Scientist: The target is UPF0235 protein SacazDRAFT_01439 from Actinomycetes.

Target sequence: MRFAVRVKAGAKRDVVGGTWNGALGEALVVSVRAPAVDGKANAAVCTVLAHAFGVRARDVTVVKGQRSRDKLVELPDGGGTADRLAELRDAETRGSG

Starting nanobody, numbered sequentially along the chain: EVQLVESGGGVVQPGGSLRLSCAASGFTFSDYFMHWVRQAPGKGPEWVSSIGSRGLLKLYADSVKGRFTISRDNSKNTLYLQMNSLRPEDTALYYCARTRLFLPPPLVIAVAMKYSSQGTLVTVSS

Computed backbone of the complex, before any changes:
């Protein structure tokens, strides 16, 4: 399954959740501590997405936008993957309490 | 005041089952990801399982896959952990935790330990 992500490199912590609406449409927000240096941020994105989707990091691929904040990623579709993506997109990054 | 209260622990034989509960109050339960973390005596804490706010995302540590099932009932503000085929290495104090976003297991552990309640004790012995 392929989907758009918006990457925040050099963030305070690794987190996944929320939606960025941009030129690629609805993108999942992925924040990683790793700096925006080629390879480091991409590896961190694959690792945190692997955790979030319950897949192996080696099975997560950045298929487009390897040098862009706006990336297209691919990971195995295990039958519930679209629902997990939707739930992660619906998470709020703003405090509401 | 935000409260998470664990219950359902006890003493069981290997191969037995227990169902843990985590009763939540003081916040909008359905807005949060929920997690189980455990700590065996004399060992560091270990992430066990996580569930998304609507129960669609469910994740398990390799050590418990196929034996434990995480669930939630948002109408009762309650998180559950069904534990089957229990082993002595499952003996631990079990805690629940909440996060607003998905956090990887080391950060979940940090949240759970910083805001820990009393937990609920599971003892698996023959």
């Amino acid at each position: 399954m392929r989907f758009a992500v918006r990457v925040k490199a050099g963030a305070k912590r690794d987190v996944v959740g929320g939606t960025w609406n941009g030129a690629l449409g609805e993108a999942l927000v992925v924040s990683v501590r790793a700096p925006a240096v080629d390879g480091k941020a991409n590896a961190a994105v694959c690792t945190v997405l692997a955790h979030a989707f319950g897949v192996r990091a080696r099975d997560v691929t950045v298929v487009k936008g390897q040098r862009s904040r706006d990336k297209l990623v691919e990971l195995p579709d295990g039958g519930g993957t679209a629902d997990r993506l939707a739930e992660l997109r619906d998470a709020e990054t703003r405090g509401s309490g | 005041e935000v409260q998470l209260v664990e219950s359902g622990g006890g003493v069981v034989q290997p191969g037995g089952s227990l169902r843990l509960s985590c009763a939540a109050s003081g916040f909008t339960f359905s807005d949060y990801f929920m997690h189980w973390v455990r700590q065996a005596p004399g060992k560091g804490p270990e992430w066990v399982s996580s569930i998304g706010s609507r129960g669609l995302l469910k994740l398990y540590a390799d050590s418990v896959k196929g034996r434990f099932t995480i669930s939630r009932d948002n109408s009762k503000n309650t998180l559950y952990l069904q534990m089957n085929s229990l082993r002595p290495e499952d003996t631990a104090l079990y805690y629940c935790a909440r996060t607003r976003l998905f956090l990887p297991p080391p950060l979940v552990i940090a949240v759970a330990m910083k805001y820990s309640s009393q937990g609920t004790l599971v003892t698996v012995s023959s």

Colleague: All the structures and binding effects here come from calculation, not from measurement.

Scientist: What does L103Q do? The binder's L103 starts out against target V15.

Colleague: This candidate is predicted to bind better and becomes the baseline. Q103 still rests on V15, and binder R100 now meets target R94, despite their like charges. Glutamine may suit a partly exposed spot, offering methylenes to the valine and an amide to water, but the contacts do not clearly explain the gain.

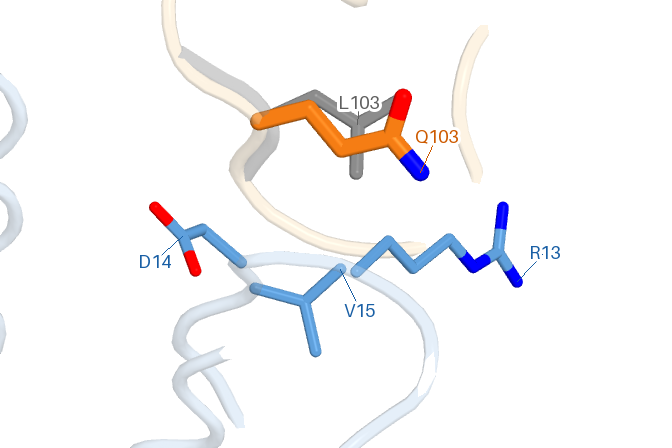
L103Q beside target R13, D14 and V15, with the old side chain gray, the new one orange and target residues blue. Dashes in these pictures mark polar contacts in a single prediction; a bond that most other predictions lack is treated as absent in the text.

Scientist: Binder F102 makes a backbone-to-backbone hydrogen bond with target V16 and nestles against V16, H51 and A52. How does F102I fare?

Colleague: It is strongly disfavored by the calculation, and no reliable bound arrangement emerges. A shorter, beta-branched side chain probably cannot fill the space the flat ring occupies, even though both are hydrophobic.

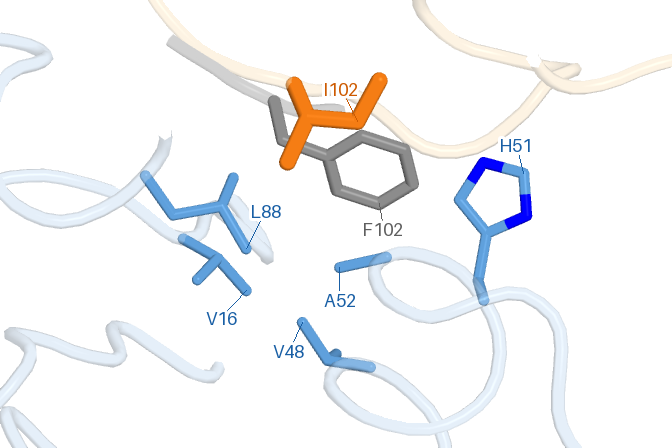
F102I among target V16, V48, H51, A52 and L88.

Scientist: What about K58L with L107A? The backbone of binder K58 hydrogen-bonds to target R84, while L107 only grazes target R13 and D14.

Colleague: The pair is predicted to be beneficial, and both substitutions are kept. L58 retains the backbone bond, and A107 has no lasting contact. Binder S53 gains a backbone hydrogen bond to target E87, and binder R100 leaves target R94. Less positive charge near the target's arginines may help, though neither substitution can be credited alone.

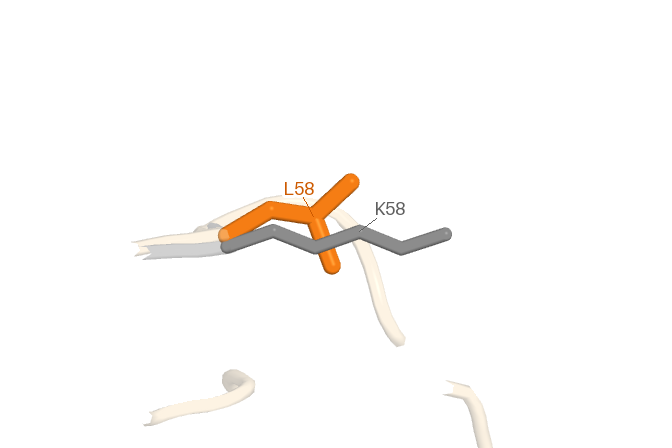
K58L, with no target residue near enough to draw.

Scientist: And S53D with I109V? S53 has that backbone bond to target E87, and I109 has no persistent contact with the target.

Colleague: That candidate is predicted to bind far worse, so the baseline stands. The binder shifts, leaving D53 just brushing target H51 and V109 still without a partner. Binder R100 loses target E92, and binder L101 loses target T93. Repulsion between aspartate and E87 could contribute in this setting, but the pair does not isolate it.

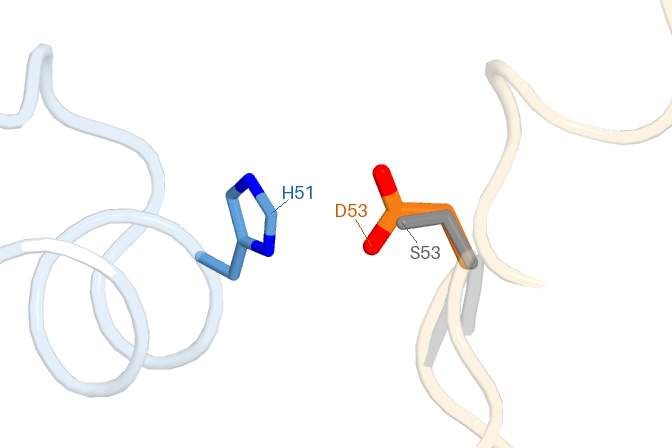
S53D near target H51, with the old binder laid onto the new pose.

Scientist: Binder L101 lies against target V15, G17, A91 and T93. F102 has its V16 bond and now touches target L88 as well as V16, H51 and A52. What happens with L101R and F102N?

Colleague: By the model, binding is much less likely, and the nanobody cannot be placed with confidence. Putting a charge and an amide onto a largely nonpolar surface probably costs too much, although their shares cannot be separated here.

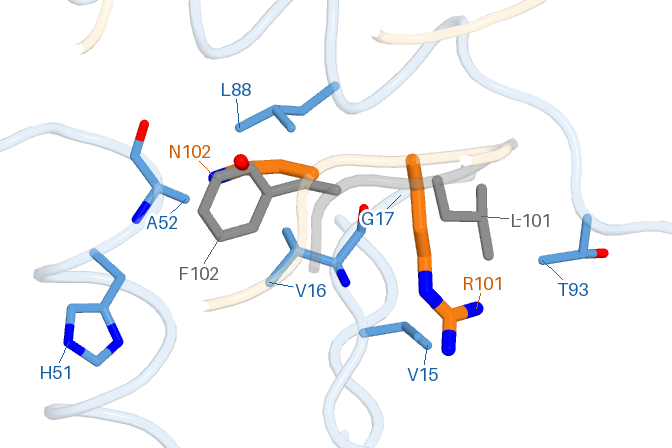
L101R and F102N, overlaid on the earlier pose, with target V15, V16, G17, H51, A52, L88 and T93.

Scientist: Binder R100 leans on target E92. What does R100V give?

Colleague: It is predicted to be deleterious. V100 only skims target A91 and E92, and binder L101 loses target T93. Binder D31 gains a salt bridge with target R94, which evidently does not compensate. Arginine's reach and positive charge likely suit this loop better than a short nonpolar branch.

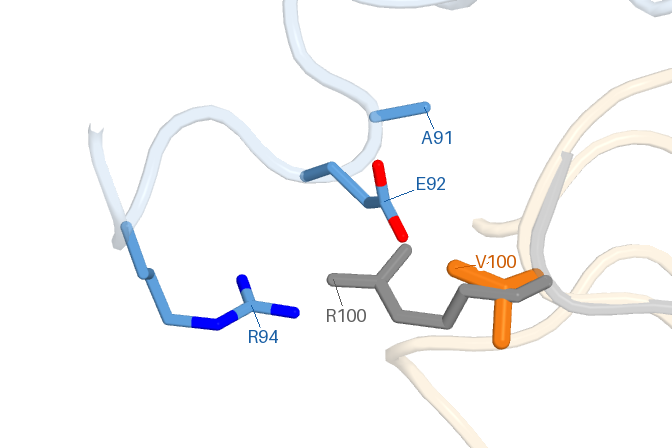
R100V beside target A91, E92 and R94.

Scientist: How about I109V alone, at a position with no stable target contact?

Colleague: It is predicted to be neutral and is not carried forward. V109 stays uninvolved, though the bond from binder S53 to target E87 drops out. This suggests that the earlier penalty for S53D with I109V comes from the aspartate or from the combination.

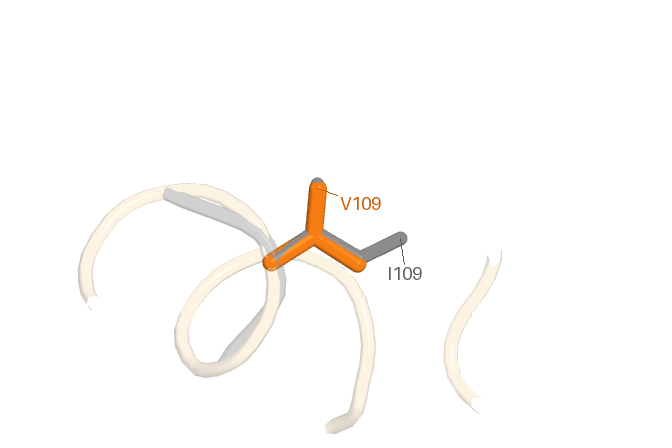
I109V, with no target residue within drawing distance.

Scientist: Suppose R100P comes with F102N. R100 touches target E92, and F102 sits among target V16, H51, A52 and L88.

Colleague: The calculation heavily disfavors this candidate and finds no dependable complex. Proline restricts the loop's backbone while asparagine removes the aromatic ring, and either could be responsible.

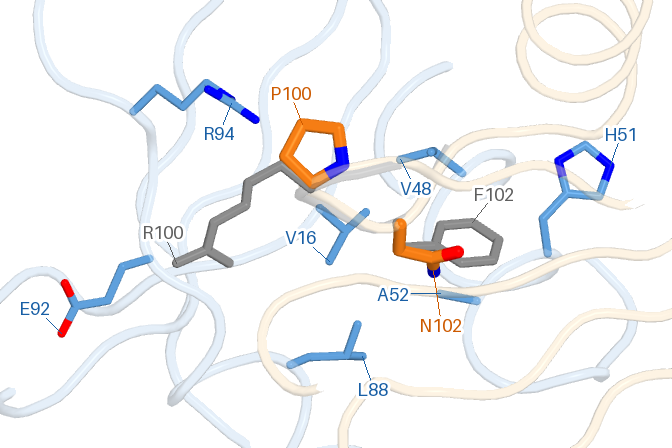
R100P and F102N, overlaid on the earlier pose, with target V16, V48, H51, A52, L88, E92 and R94.

Scientist: Binder A110 makes no consistent contact with the target. What is the effect of A110E?

Colleague: Predicted binding is about the same, and the baseline keeps alanine. E110 finds no partner, so its charge probably stays in water. The bond from binder S53 to target E87 again disappears with little consequence, suggesting that it contributes little.

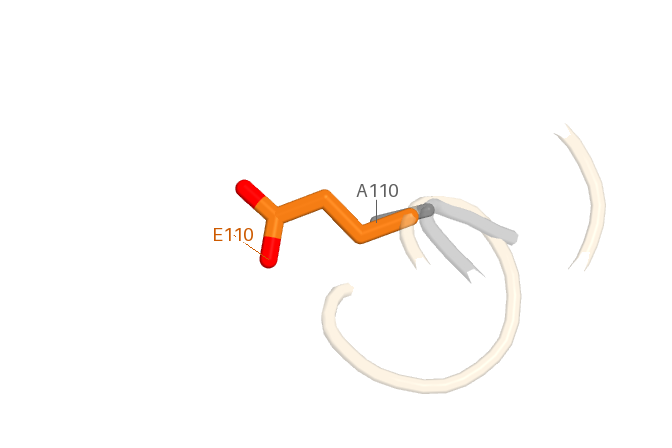
A110E, with no target residue close enough to show.

Scientist: What about F102N by itself? It replaces the residue that bonds to target V16 and contacts V16, H51, A52 and L88.

Colleague: It is predicted to bind much worse, with no trustworthy placement on the target. This substitution is therefore enough to account for the two poor pairs containing it, without showing that their other substitutions are harmless. Asparagine has the same backbone groups, so the likely loss is the ring's nonpolar packing.

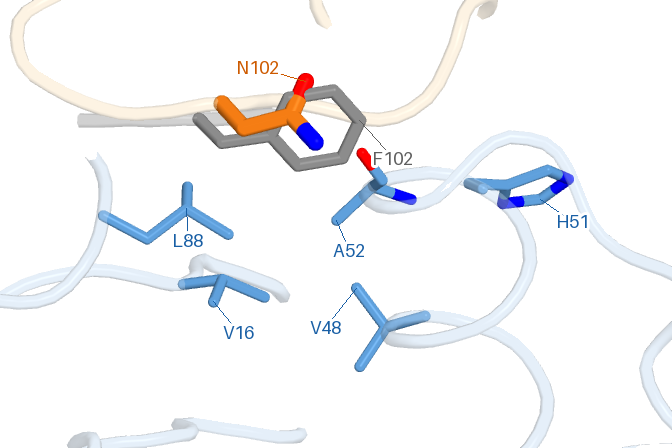
F102N, overlaid on the earlier pose, among target V16, V48, H51, A52 and L88.

Scientist: Binder L59 touches target A52, part of the same patch that holds F102. How do L59K and F102S do together?

Colleague: They are predicted to be strongly deleterious, and the bound geometry is uncertain. Both put polar groups where hydrophobic side chains cover the target. Given the other substitutions at 102, serine may suffice to explain it, leaving the effect of L59K unknown.

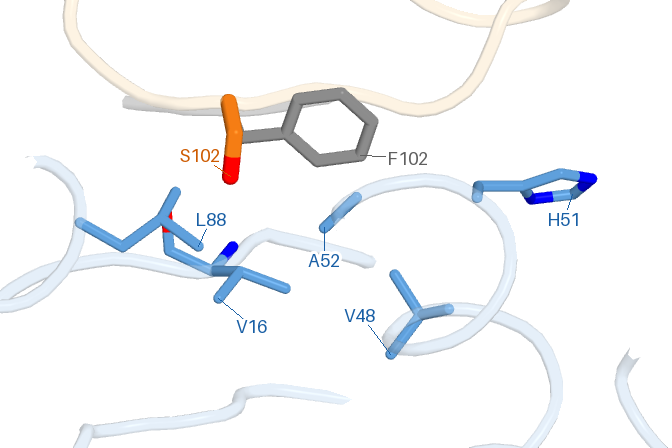
F102S, overlaid on the earlier pose, with target V16, V48, H51, A52 and L88.

Scientist: Take F33Y with R100P. Binder F33 rests on target L88, and R100 on target E92.

Colleague: This candidate is less likely to bind, by the model. Y33 still reaches L88, but P100 has no lasting contact. Binder S53 loses its bond to target E87, and binder L101 parts from target T93. The resemblance to R100V points toward the missing arginine, though tyrosine's hydroxyl may also matter.

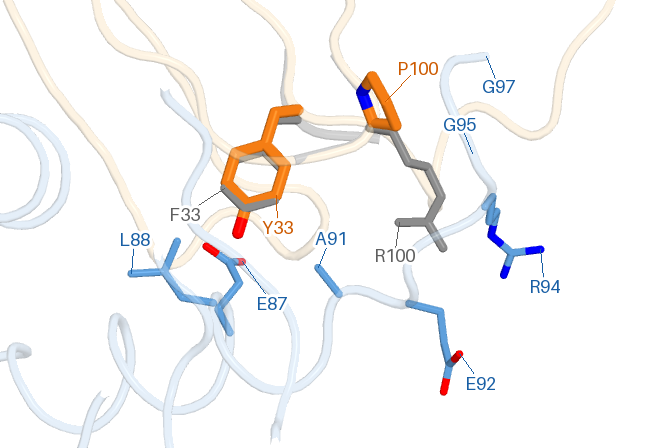
F33Y and R100P with target E87, L88, A91, E92, R94, G95 and G97.

Scientist: And F33Y with R54H? Besides F33's contact with target L88, binder R54 lies along target E87, bonds to it through the backbone and forms a salt bridge with target D90.

Colleague: Predicted binding is far worse, and no convincing complex forms. Histidine is shorter than arginine and mostly uncharged, so it probably cannot keep the salt bridge. Neither substitution appears alone, so the blame is uncertain.

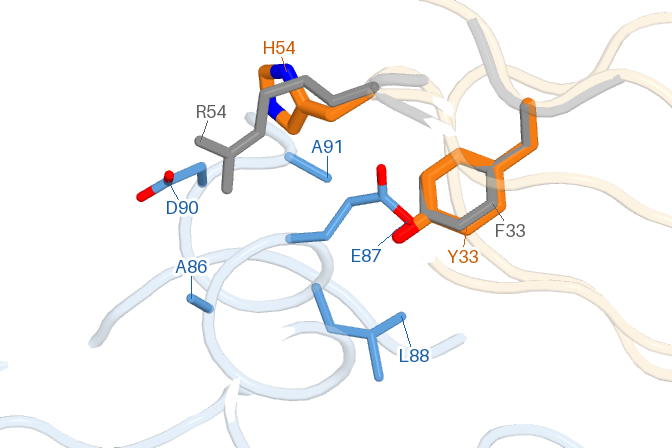
F33Y and R54H, overlaid on the earlier pose, with target A86, E87, L88, D90 and A91.

Scientist: What does F102V do to the site where F102 bonds to target V16 and touches V16, H51, A52 and L88?

Colleague: It is sharply disfavored by the calculation. V102 keeps the backbone bond and touches A52 and L88, but no longer packs against V16 or H51. Binder W47 and L59 pick up target H51 as P104 loses it, and binder L57 meets target R84. Those contacts and the surviving bond apparently cannot replace the ring's broad surface.

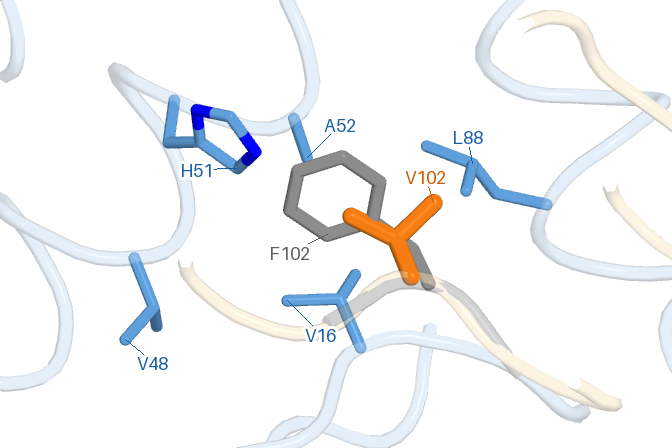
F102V among target V16, V48, H51, A52 and L88.

Scientist: What about S53D with L101G? In the baseline, S53's backbone bonds to target E87, and L101 covers target V15, G17, A91 and T93.

Colleague: The calculation favors this candidate, and it becomes the baseline. D53 sits near the like-charged E87, and G101 only brushes target V16, A91, E92 and T93. However, binder D31 now contacts E92, and binder R100 gains T93 and a hydrogen bond to the backbone of target R94. Glycine may give R100 the room or flexibility to settle along that loop. Neither substitution is isolated, but the contrast with S53D plus I109V suggests that aspartate's effect depends on its surroundings.

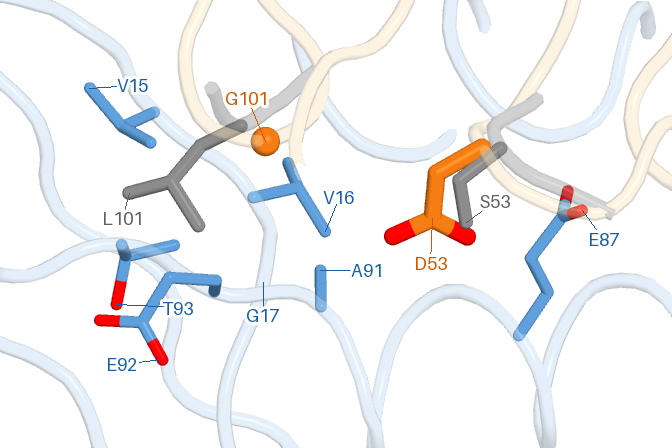
S53D and L101G with target V15, V16, G17, E87, A91, E92 and T93.

Scientist: From there, how do G101P and Q103L fare? G101 has just those light contacts, and Q103 rests on target V15.

Colleague: Together they are predicted to bind much worse. P101 takes up V15, L103 meets target R13, and binder F102 regains target L88. The new contacts of binder D31 with E92, and of R100 with T93 and R94, vanish. Proline's rigidity may undo what glycine allows, and returning to L103 also reverses an earlier favorable substitution.

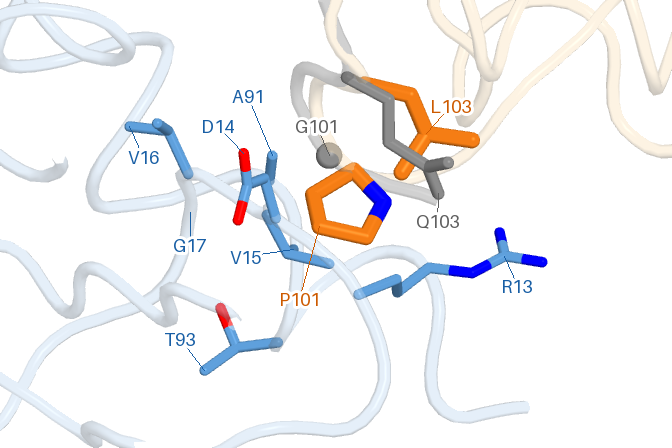
G101P and Q103L with target R13, D14, V15, V16, G17, A91 and T93.

Scientist: Binder L56 lies against target D83 and E87, and its backbone hydrogen-bonds to E87. What comes of L56N?

Colleague: The model makes binding far less likely and gives no reliable pose. Although its neighbors are acidic, leucine probably packs against their carbon portions and shelters the backbone bond, which a small polar amide would do poorly.

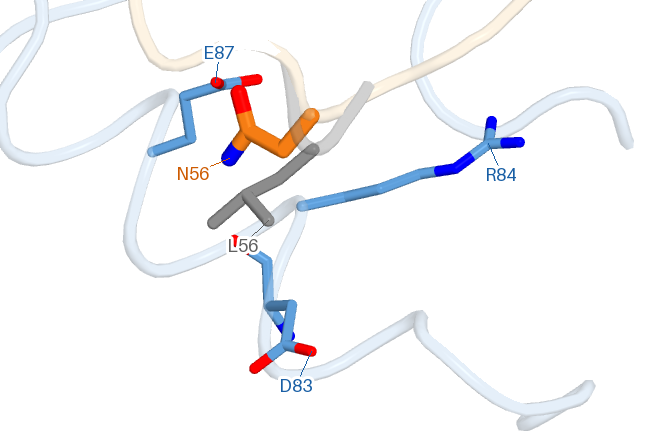
L56N, overlaid on the earlier pose, beside target D83, R84 and E87.

Scientist: And L56R with P104V? L56 has those same contacts, while binder P104 touches target D14, V48 and H51.

Colleague: The pair is predicted to be highly deleterious. R56 preserves leucine's contacts but gains no salt bridge, and V104 keeps V48 and H51 while losing D14. So small a contact change does not explain the size of the drop. Losing proline's hold on the loop or partly burying arginine might contribute.

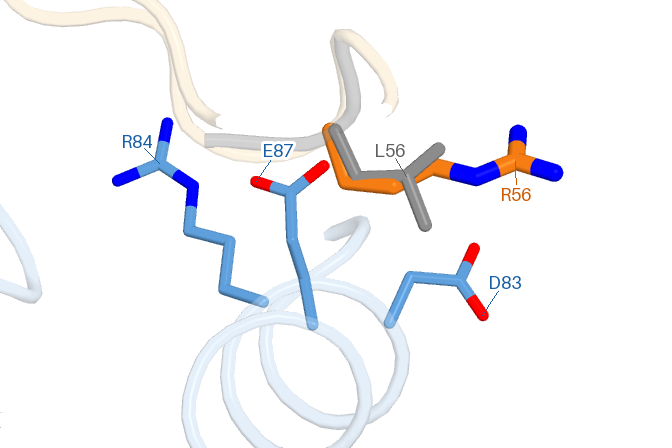
L56R beside target D83, R84 and E87.

Scientist: Binder F33 now contacts both target L88 and A91. What does F33M do?

Colleague: It is predicted to bind far worse. M33 has no stable contact. Binder R54 loses a hydrogen bond to the backbone of target A86, and binder P104 leaves target V48 and H51, although F102 gains V48. The rigid ring probably seats the binder against the helix in a way that flexible methionine cannot.

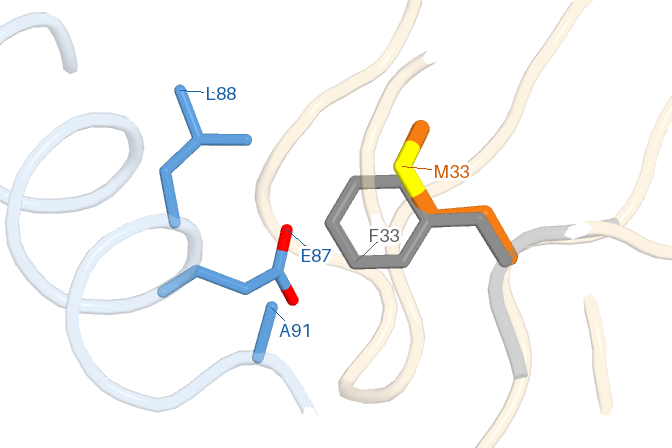
F33M near target E87, L88 and A91.

Scientist: Which design comes out best overall?

Colleague: The one carrying S53D, K58L, L101G, L103Q and L107A. It is predicted to bind far better than the start, with a confidently modelled interface.

Its sequence: EVQLVESGGGVVQPGGSLRLSCAASGFTFSDYFMHWVRQAPGKGPEWVSSIGDRGLLLLYADSVKGRFTISRDNSKNTLYLQMNSLRPEDTALYYCARTRGFQPPPAVIAVAMKYSSQGTLVTVSS

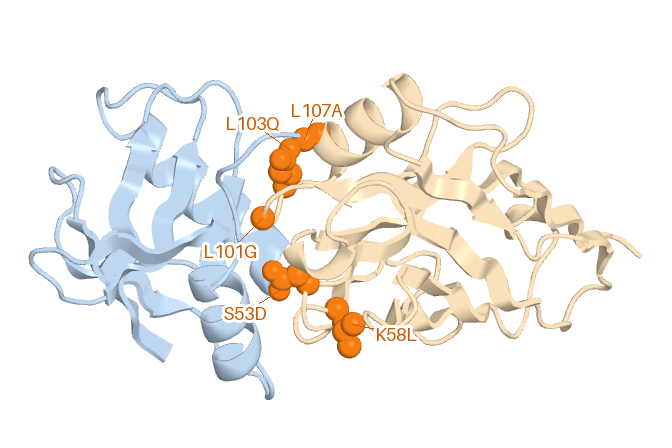
The whole final complex, with the target pale blue, the binder pale orange and side chains that differ from the start as orange spheres.

Scientist: So what does this target want from a binder?

Colleague: The predictions most clearly favor phenylalanine at binder 102, against target V16, H51 and A52 with a backbone bond to V16, and at binder 33, against target L88 and A91. They also favor leucine at binder 56, within a stretch from 54 to 58 whose backbone bonds to target E87 and R84. Binder R54 adds a salt bridge to target D90, while L59, P104 and P105 cover the target helix around H51 and A52, though their individual importance is not isolated.

Along the target loop from E92 to S96, the predictions favor arginine at binder 100, with glycine at 101 in the company of D53. Glutamine is preferred to leucine at binder 103. They argue against smaller or polar side chains at 102, methionine at 33, asparagine at 56 and valine at 100, and show nothing to gain from I109V or A110E, which make no lasting contact with the target.